The target is a DUF2634 domain-containing protein.

Target sequence: MTDFGNDIMIANGEIVWNGDEIVMVEGERNVIQQAYLRCQADLGESLIFPEYGSTLRGYQGKSFTSESKIAAESEATQRLLMVGDGWIEEVLRCDVSLIEVNEKKKMLVQAKVKIRGVETPQDMDWSF

Starting minibinder sequence: NRGTRKASLLLNDAPALDNAPVRIERSRDADGNVVLRAEGPRFVFEARWEPDGDTVTADVEVRTPSGPPIVERLRLRFRR

Predicted structure:
């Protein structure tokens, strides 16, 4: 059985509480959350681990060309493979696009991955 | 969420932390506040979460062997 640790649960960019209890996540759901957190964090944002994160937010600029899309998808793929210690064995599909939600541009990441020890490939669909 | 992109909790970068799963212990202090602790070969992490209106503040300390401890105070919005 692969151990994926745990973390506090994040939903819609917010810490999740159940009453006065902080909600935790573990297992393959934690792998998916760690992928989200790594992709949405900026390189250099963490003072302790400045190499943590990605440059995906930088694509939210004025134009999102086909060349930019290819570059963003390549980076997202690489960041997904960095999650944990080989927790994501393979990235089967990775689509990165720029969407608009409530007049704000967001990066949308839609991916399918093979998680170590999990038979069924897992889908990811989140924006930031 | 201002200052809360989870990077400050160090819980999500096992390769940078000796390729081991991060294990967070949840407890409460004497005042009933949630305390999170995690420890690995190269770090000690502790955060105490104090409610304040519609936010939660936390004193977060992380120590690594190669540098001075980093202590930050975070203010996070939370959803009920």
């Amino acid at each position: 059985m692969t151990d994926f640790g745990n973390d506090i649960m994040i939903a819609n960019g917010e810490i999740v509480w159940n009453g006065d209890e902080i909600v935790m996540v573990e297992g393959e759901r934690n792998v998916i959350q760690q992928a989200y957190l790594r992709c949405q964090a900026d390189l250099g944002e963490s003072l302790i681990f400045p190499e943590y994160g990605s440059t995906l937010r930088g694509y939210q600029g004025k134009s999102f060309t086909s060349e930019s899309k290819i570059a963003a998808e390549s980076e997202a793929t690489q960041r997904l493979l960095m999650v944990g210690d080989g927790w994501i064995e393979e990235v089967l599909r990775c689509d990165v696009s720029l969407i608009e939600v409530n007049e704000k541009k967001k990066m949308l990441v839609q991916a399918k991955v093979k998680i170590r020890g999990v038979e069924t490939p897992q889908d990811m669909d989140w924006s930031f | 969420n201002r200052g809360t992109r989870k990077a400050s909790l160090l819980l999500n970068d096992a390769p940078a932390l000796d390729n081991a799963p991060v294990r967070i212990e949840r407890s409460r202090d004497a005042d009933g506040n949630v305390v999170l602790r995690a420890e690995g070969p190269r770090f000690v992490f502790e955060a105490r979460w104090e409610p304040d209106g519609d936010t939660v503040t936390a004193d977060v300390e992380v120590r690594t062997p190669s540098g001075p401890p980093i202590v930050e105070r975070l203010r996070l919005r939370f959803r009920r």

All structures and binding outcomes here are computed predictions, and none has been measured in an experiment.

What happens with R5P, which puts proline in the binder's first helix? Computed binding stays about the same, and the starting design remains the current lead. Binder R5 rests against target Q40 and forms a salt bridge with E45, but it also lies near the target's positively charged R57. Proline keeps only the Q40 contact. Losing an attraction and a repulsion together may leave little net effect.

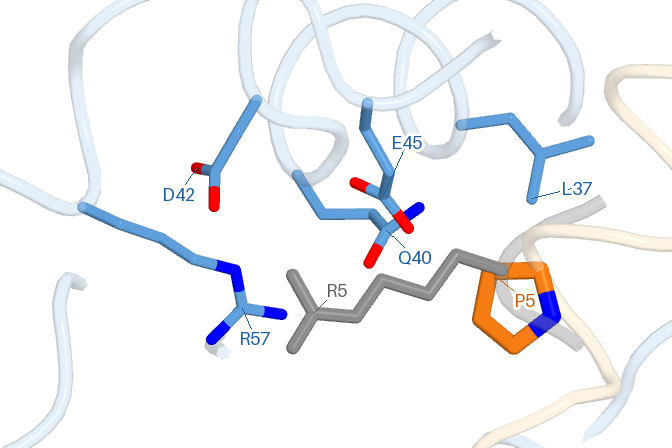
R5P is shown with the old side chain in gray, the new one in orange, and target residues including Q40, E45 and R57 in blue. Here and below, any dashes link polar atoms that lie close in one sampled model; the discussion ignores those that don't recur across predictions.

How does P15M, farther along that helix, affect the design? This variant is predicted to bind more tightly and becomes the current lead. Neither proline nor methionine makes a steady contact with the target here, so contacts do not explain the gain. One possible reason is that methionine restores the backbone NH that proline lacks, which generally suits a helix.

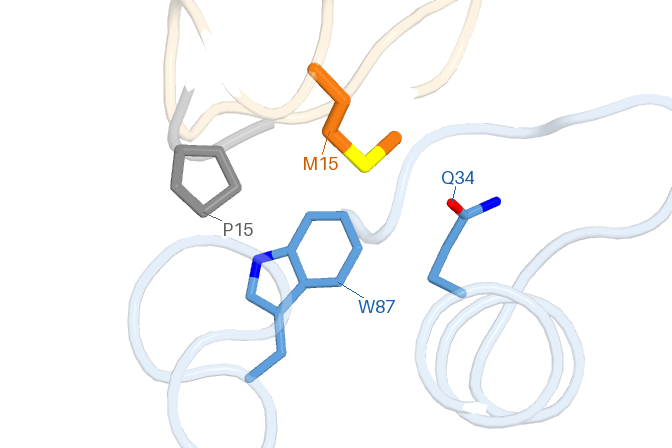
P15M is shown near target Q34 and W87, with the old binder laid onto the new pose.

What about reversing a charge in the same helix with D13K? Predicted binding is essentially unchanged, so D13 stays. The aspartate only grazes target S46, F49 and Y52, while lysine lies against F49. Elsewhere, binder A16 gains contact with target F49, and binder R5 loses a salt bridge to target D42. These shifts may roughly cancel.

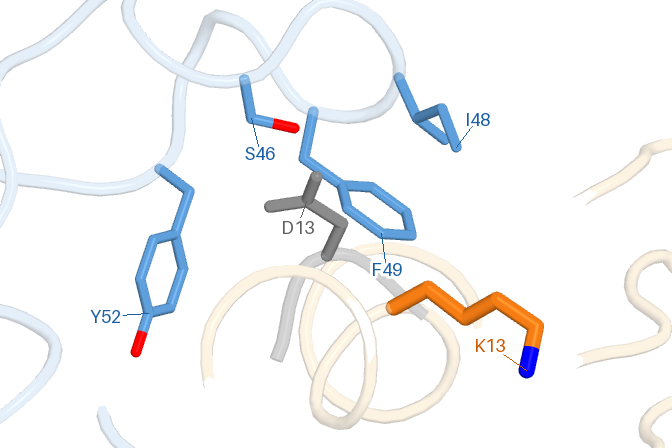
D13K is shown beside target S46, I48, F49 and Y52.

What does R23L do in the binder loop after the helix? It leaves computed binding about level and is not kept. Leucine preserves arginine's contact with target G5 but cannot form its salt bridge to D3. Binder L11 gains contact with target I8, and binder R79 meets target A11 and makes a backbone hydrogen bond with I15, while binder R26 loses its packing against target I22. The salt bridge is either worth little or offset by the new contacts.

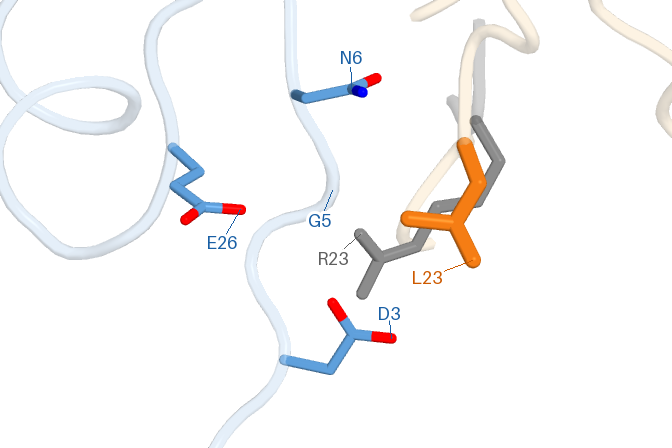
R23L is shown with target D3, G5, N6 and E26.

Back in the helix, what follows from shortening a hydrophobic side chain with L17V? The variant is predicted to bind about as well as the current lead, which keeps L17. Leucine sits against the ring of target F49, and valine hardly reaches it. Binder R5 also loses its salt bridges to target D42 and E45. Neither these bridges nor a close fit at position 17 appears decisive.

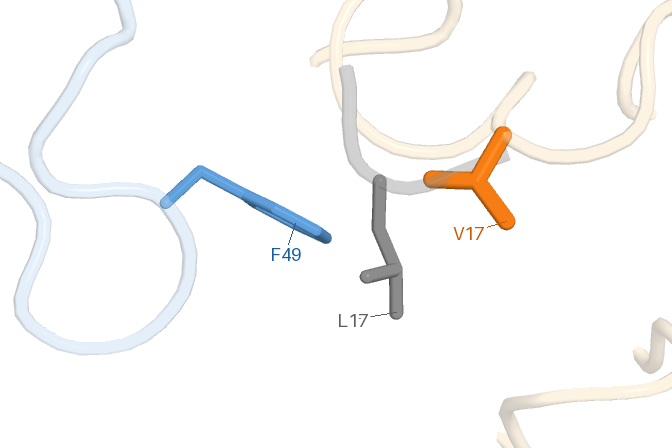
L17V is shown next to target F49.

How does the binder fare with S8M, also in the helix? Computed binding goes up, and M8 joins M15 in the current lead. The small serine only brushes target D7, I10 and L37. Methionine settles against I8 and I10 in a target loop and L37 in a target helix. Its long, flexible, nonpolar side chain probably helps by covering this hydrophobic patch. Other contacts appear too, including a hydrogen bond from binder T4 to target E14 and a salt bridge from binder R26 to target E21.

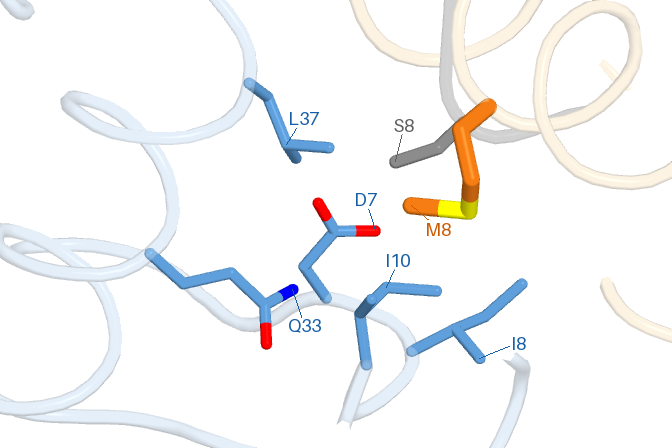
S8M is shown among target D7, I8, I10, Q33 and L37.

What is the effect of R77P in the binder's fifth strand? The variant is predicted to bind far more tightly and takes over as the current lead. Arginine scarcely meets target E14, despite their opposite charges, whereas proline rests against it. Binder R80 gains contact with target G19, and binder T64 replaces V62 against target I48. Proline often disrupts strands, but here its ring may hold the end of the chain in a useful shape. The contacts alone do not readily explain so large a gain.

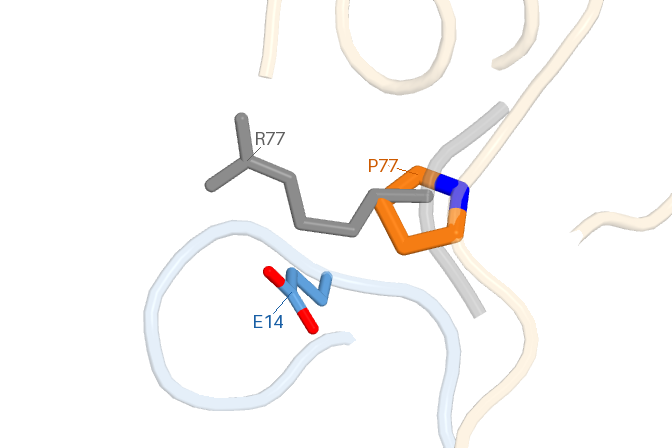
R77P is shown next to target E14.

What happens when helix position 15 takes a charge, with M15R? Computed binding goes down, so methionine stays. M15 only skims target N6, D7 and Q34, while arginine makes a salt bridge to D7 and a hydrogen bond to Q34. However, binder N12 loses its hydrogen bonds to those same residues. Arginine may be competing with its neighbour for partners, which is a reason to weigh any new contact against what it displaces.

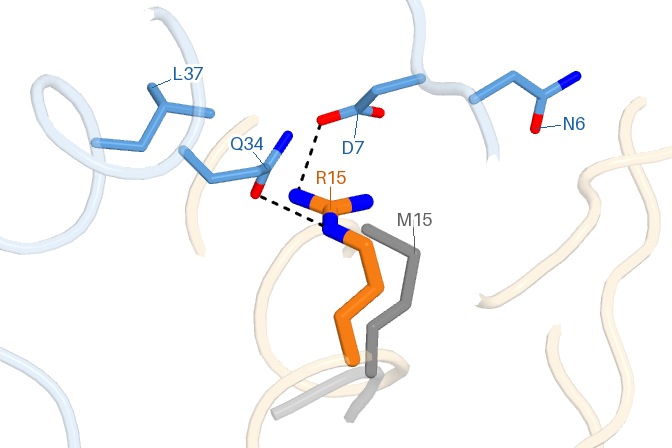
M15R is shown with target N6, D7, Q34 and L37.

Where does F78L, in the binder's terminal loop, leave the design? It is predicted to bind more weakly, and F78 is retained. Both side chains contact target W17, but an aromatic ring probably fits the tryptophan better than branched leucine does. The flanking contacts of binder P77 with target E14 and binder R80 with target G19 also disappear, suggesting that phenylalanine helps seat the whole tail.

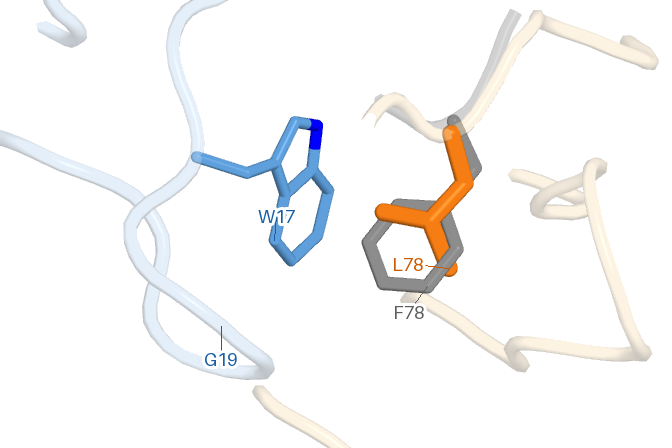
F78L is shown beside target W17 and G19.

And R79L, one residue along? Computed binding falls sharply, and the change is dropped. Either side chain makes only glancing contact with target W17, so direct contacts do not explain the size of the loss. Binder L11 comes away from target I8, and binder R80 from target G19. R79 may support the shape of the tail or favor a position facing water.

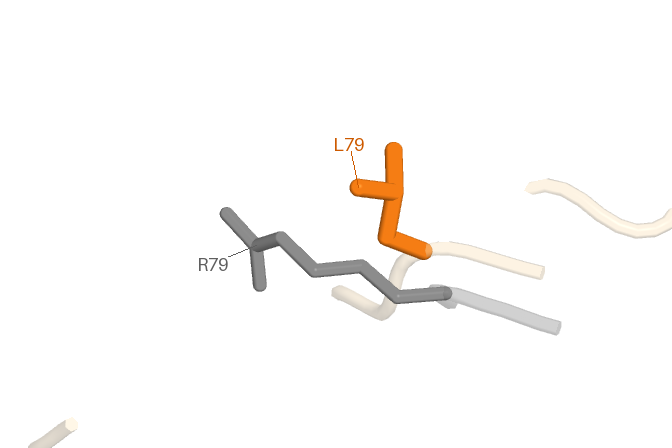
R79L is shown with the old binder laid onto the new pose and no target residue close enough to be drawn.

What comes of placing tryptophan in the helix with N12W? Predicted binding is weaker, so the current lead keeps N12. Asparagine makes hydrogen bonds to target D7 and Q34. Tryptophan keeps a bond to D7 and leans on target L37 and Y52, but gives up the bond to Q34. Binder L11, D13 and A16 lose contact with target I8, Y52 and F49, respectively. The bulky ring may unseat the helix where a compact amide fits.

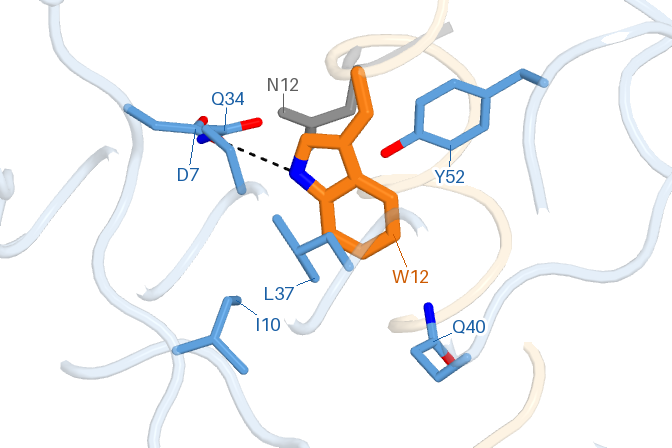
N12W is shown with target residues including D7, Q34, L37 and Y52.

What does removing a methyl group with T4S do near the start of the helix? Computed binding goes down, and threonine stays. T4 lies against target E14 and I15, while serine only just reaches G13 and E14. Some contacts form farther along the helix, but others go, including that of binder M8 with target I8 and the hydrogen bond from binder N12 to target D7. The methyl group probably helps position this end of the helix.

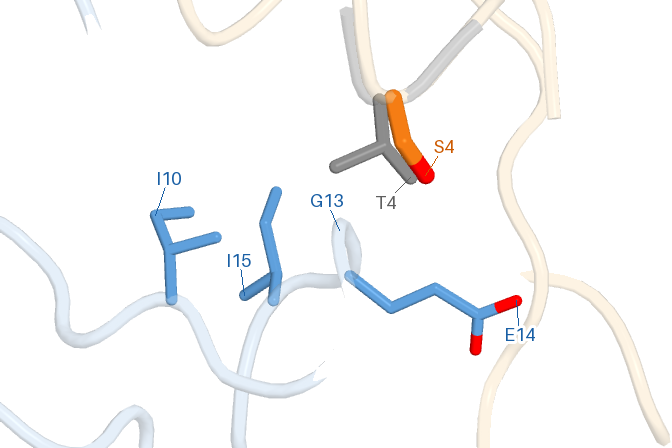
T4S is shown near target I10, G13, E14 and I15.

How does M8H, a turn along the helix, compare with the current lead? It is predicted to bind more weakly and is set aside. Histidine touches target I8, I10 and L37, just as methionine does, but a polar ring is likely a poorer match for these hydrocarbon side chains. Binder N12 also loses its hydrogen bonds to target D7 and Q34. Taken with the serine result, this suggests that the site needs both reach and nonpolar character.

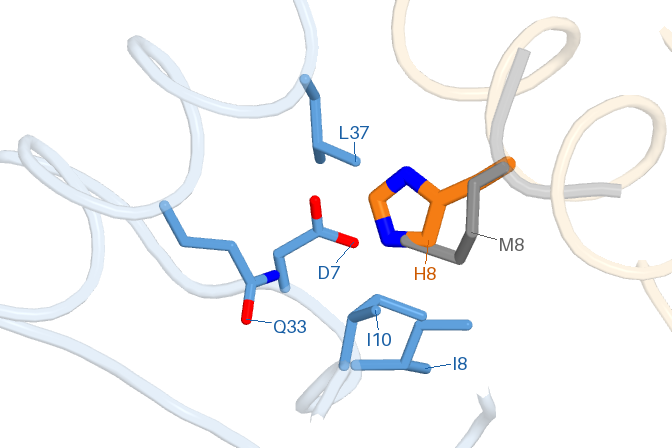
M8H is shown among target D7, I8, I10, Q33 and L37.

What if the next helix residue becomes acidic, with L9D? Computed binding drops, so L9 remains. Leucine nestles against target E45 and Y52. Aspartate loses that packing and brings a negative charge close to the negative E45. Repulsion and the loss of nonpolar contact could both contribute, and this variant cannot separate them.

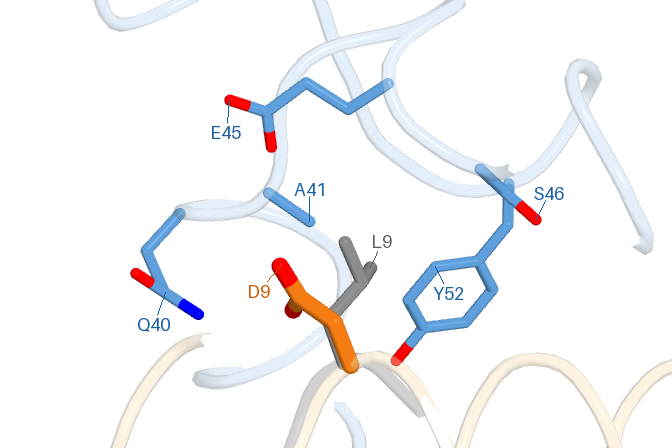
L9D is shown with target residues including E45, S46 and Y52.

How does serine do at helix position 13, with D13S? This variant is predicted to bind more tightly and becomes the current lead. By now, D13 makes a hydrogen bond to target S46 and touches I48 and Y52. Serine keeps the bond and the Y52 contact, while binder A14 takes up contact with target I48. Binder N12 and M15 also gain contacts, though T4, T64 and I70 lose some. A small neutral group may keep the hydrogen bond without the cost of partly burying a charge, which would also fit the lack of gain from lysine.

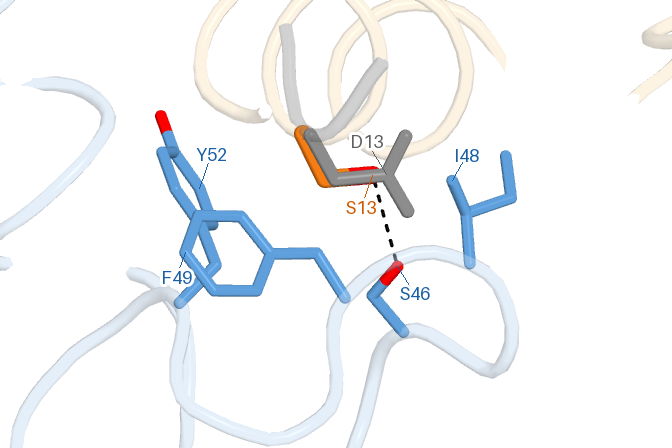
D13S is shown beside target S46, I48, F49 and Y52.

What does glutamine do early in the helix, with R5Q? Computed binding holds roughly steady, and the current lead keeps R5. Arginine makes hydrogen bonds to the backbone and side chain of target Q40 and a salt bridge to E45, while still lying near R57. Glutamine has no lasting target contact. As with proline, relief from the like charge may offset the lost attractions.

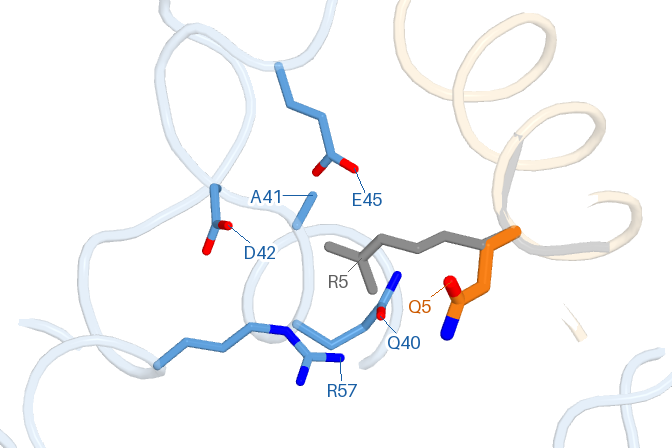
R5Q is shown with target residues including Q40, E45 and R57.

The best design overall carries S8M, D13S, P15M and R77P. It is predicted to bind far more tightly than the starting design, and its interface is modelled with confidence.

Final sequence: NRGTRKAMLLLNSAMALDNAPVRIERSRDADGNVVLRAEGPRFVFEARWEPDGDTVTADVEVRTPSGPPIVERLRLPFRR

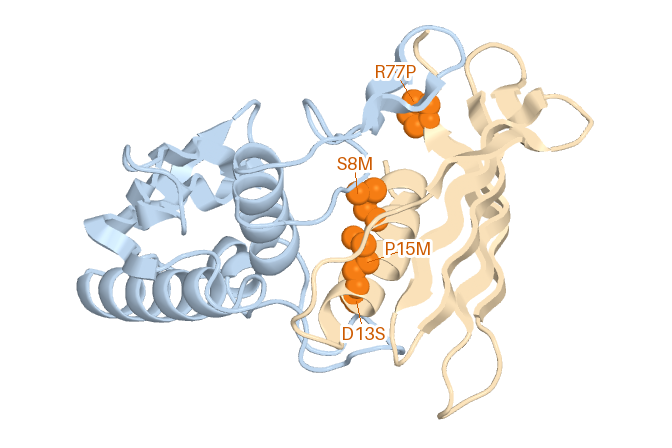
The whole final complex is shown with the target in pale blue, the binder in pale orange, and the side chains that differ from the start as orange spheres.

Against this target, the predictions favor a binder helix that combines nonpolar packing with compact polar groups. Binder position 8 does best with a long nonpolar side chain, methionine, on the patch around target I8 and I10. Leucine suits position 9 beside target E45 and Y52, and threonine suits position 4 beside target E14. For hydrogen bonds, the predictions favor asparagine at 12, facing target D7 and Q34, and serine at 13, facing target S46. Methionine is preferred at 15, perhaps because it supports the helix without disturbing N12.

In the binder's tail, the predictions favor proline at 77 against target E14, an aromatic ring at 78 against target W17, and arginine at 79 despite its minimal contact. Binder V34, L36, W49, V56 and L76 cover the hydrophobic surface of target I8, I15, W17 and I22, while binder R26 and R28 pair with target E21, though no variant tests these positions. Binder positions 5, 17 and 23 tolerate the changes tried.

The predictions disfavor a short or polar side chain at binder position 8, an acid at 9, a bulky ring at 12, and proline or arginine at 15. They also argue against trimming T4 to serine or placing leucine at 78 or, especially, 79.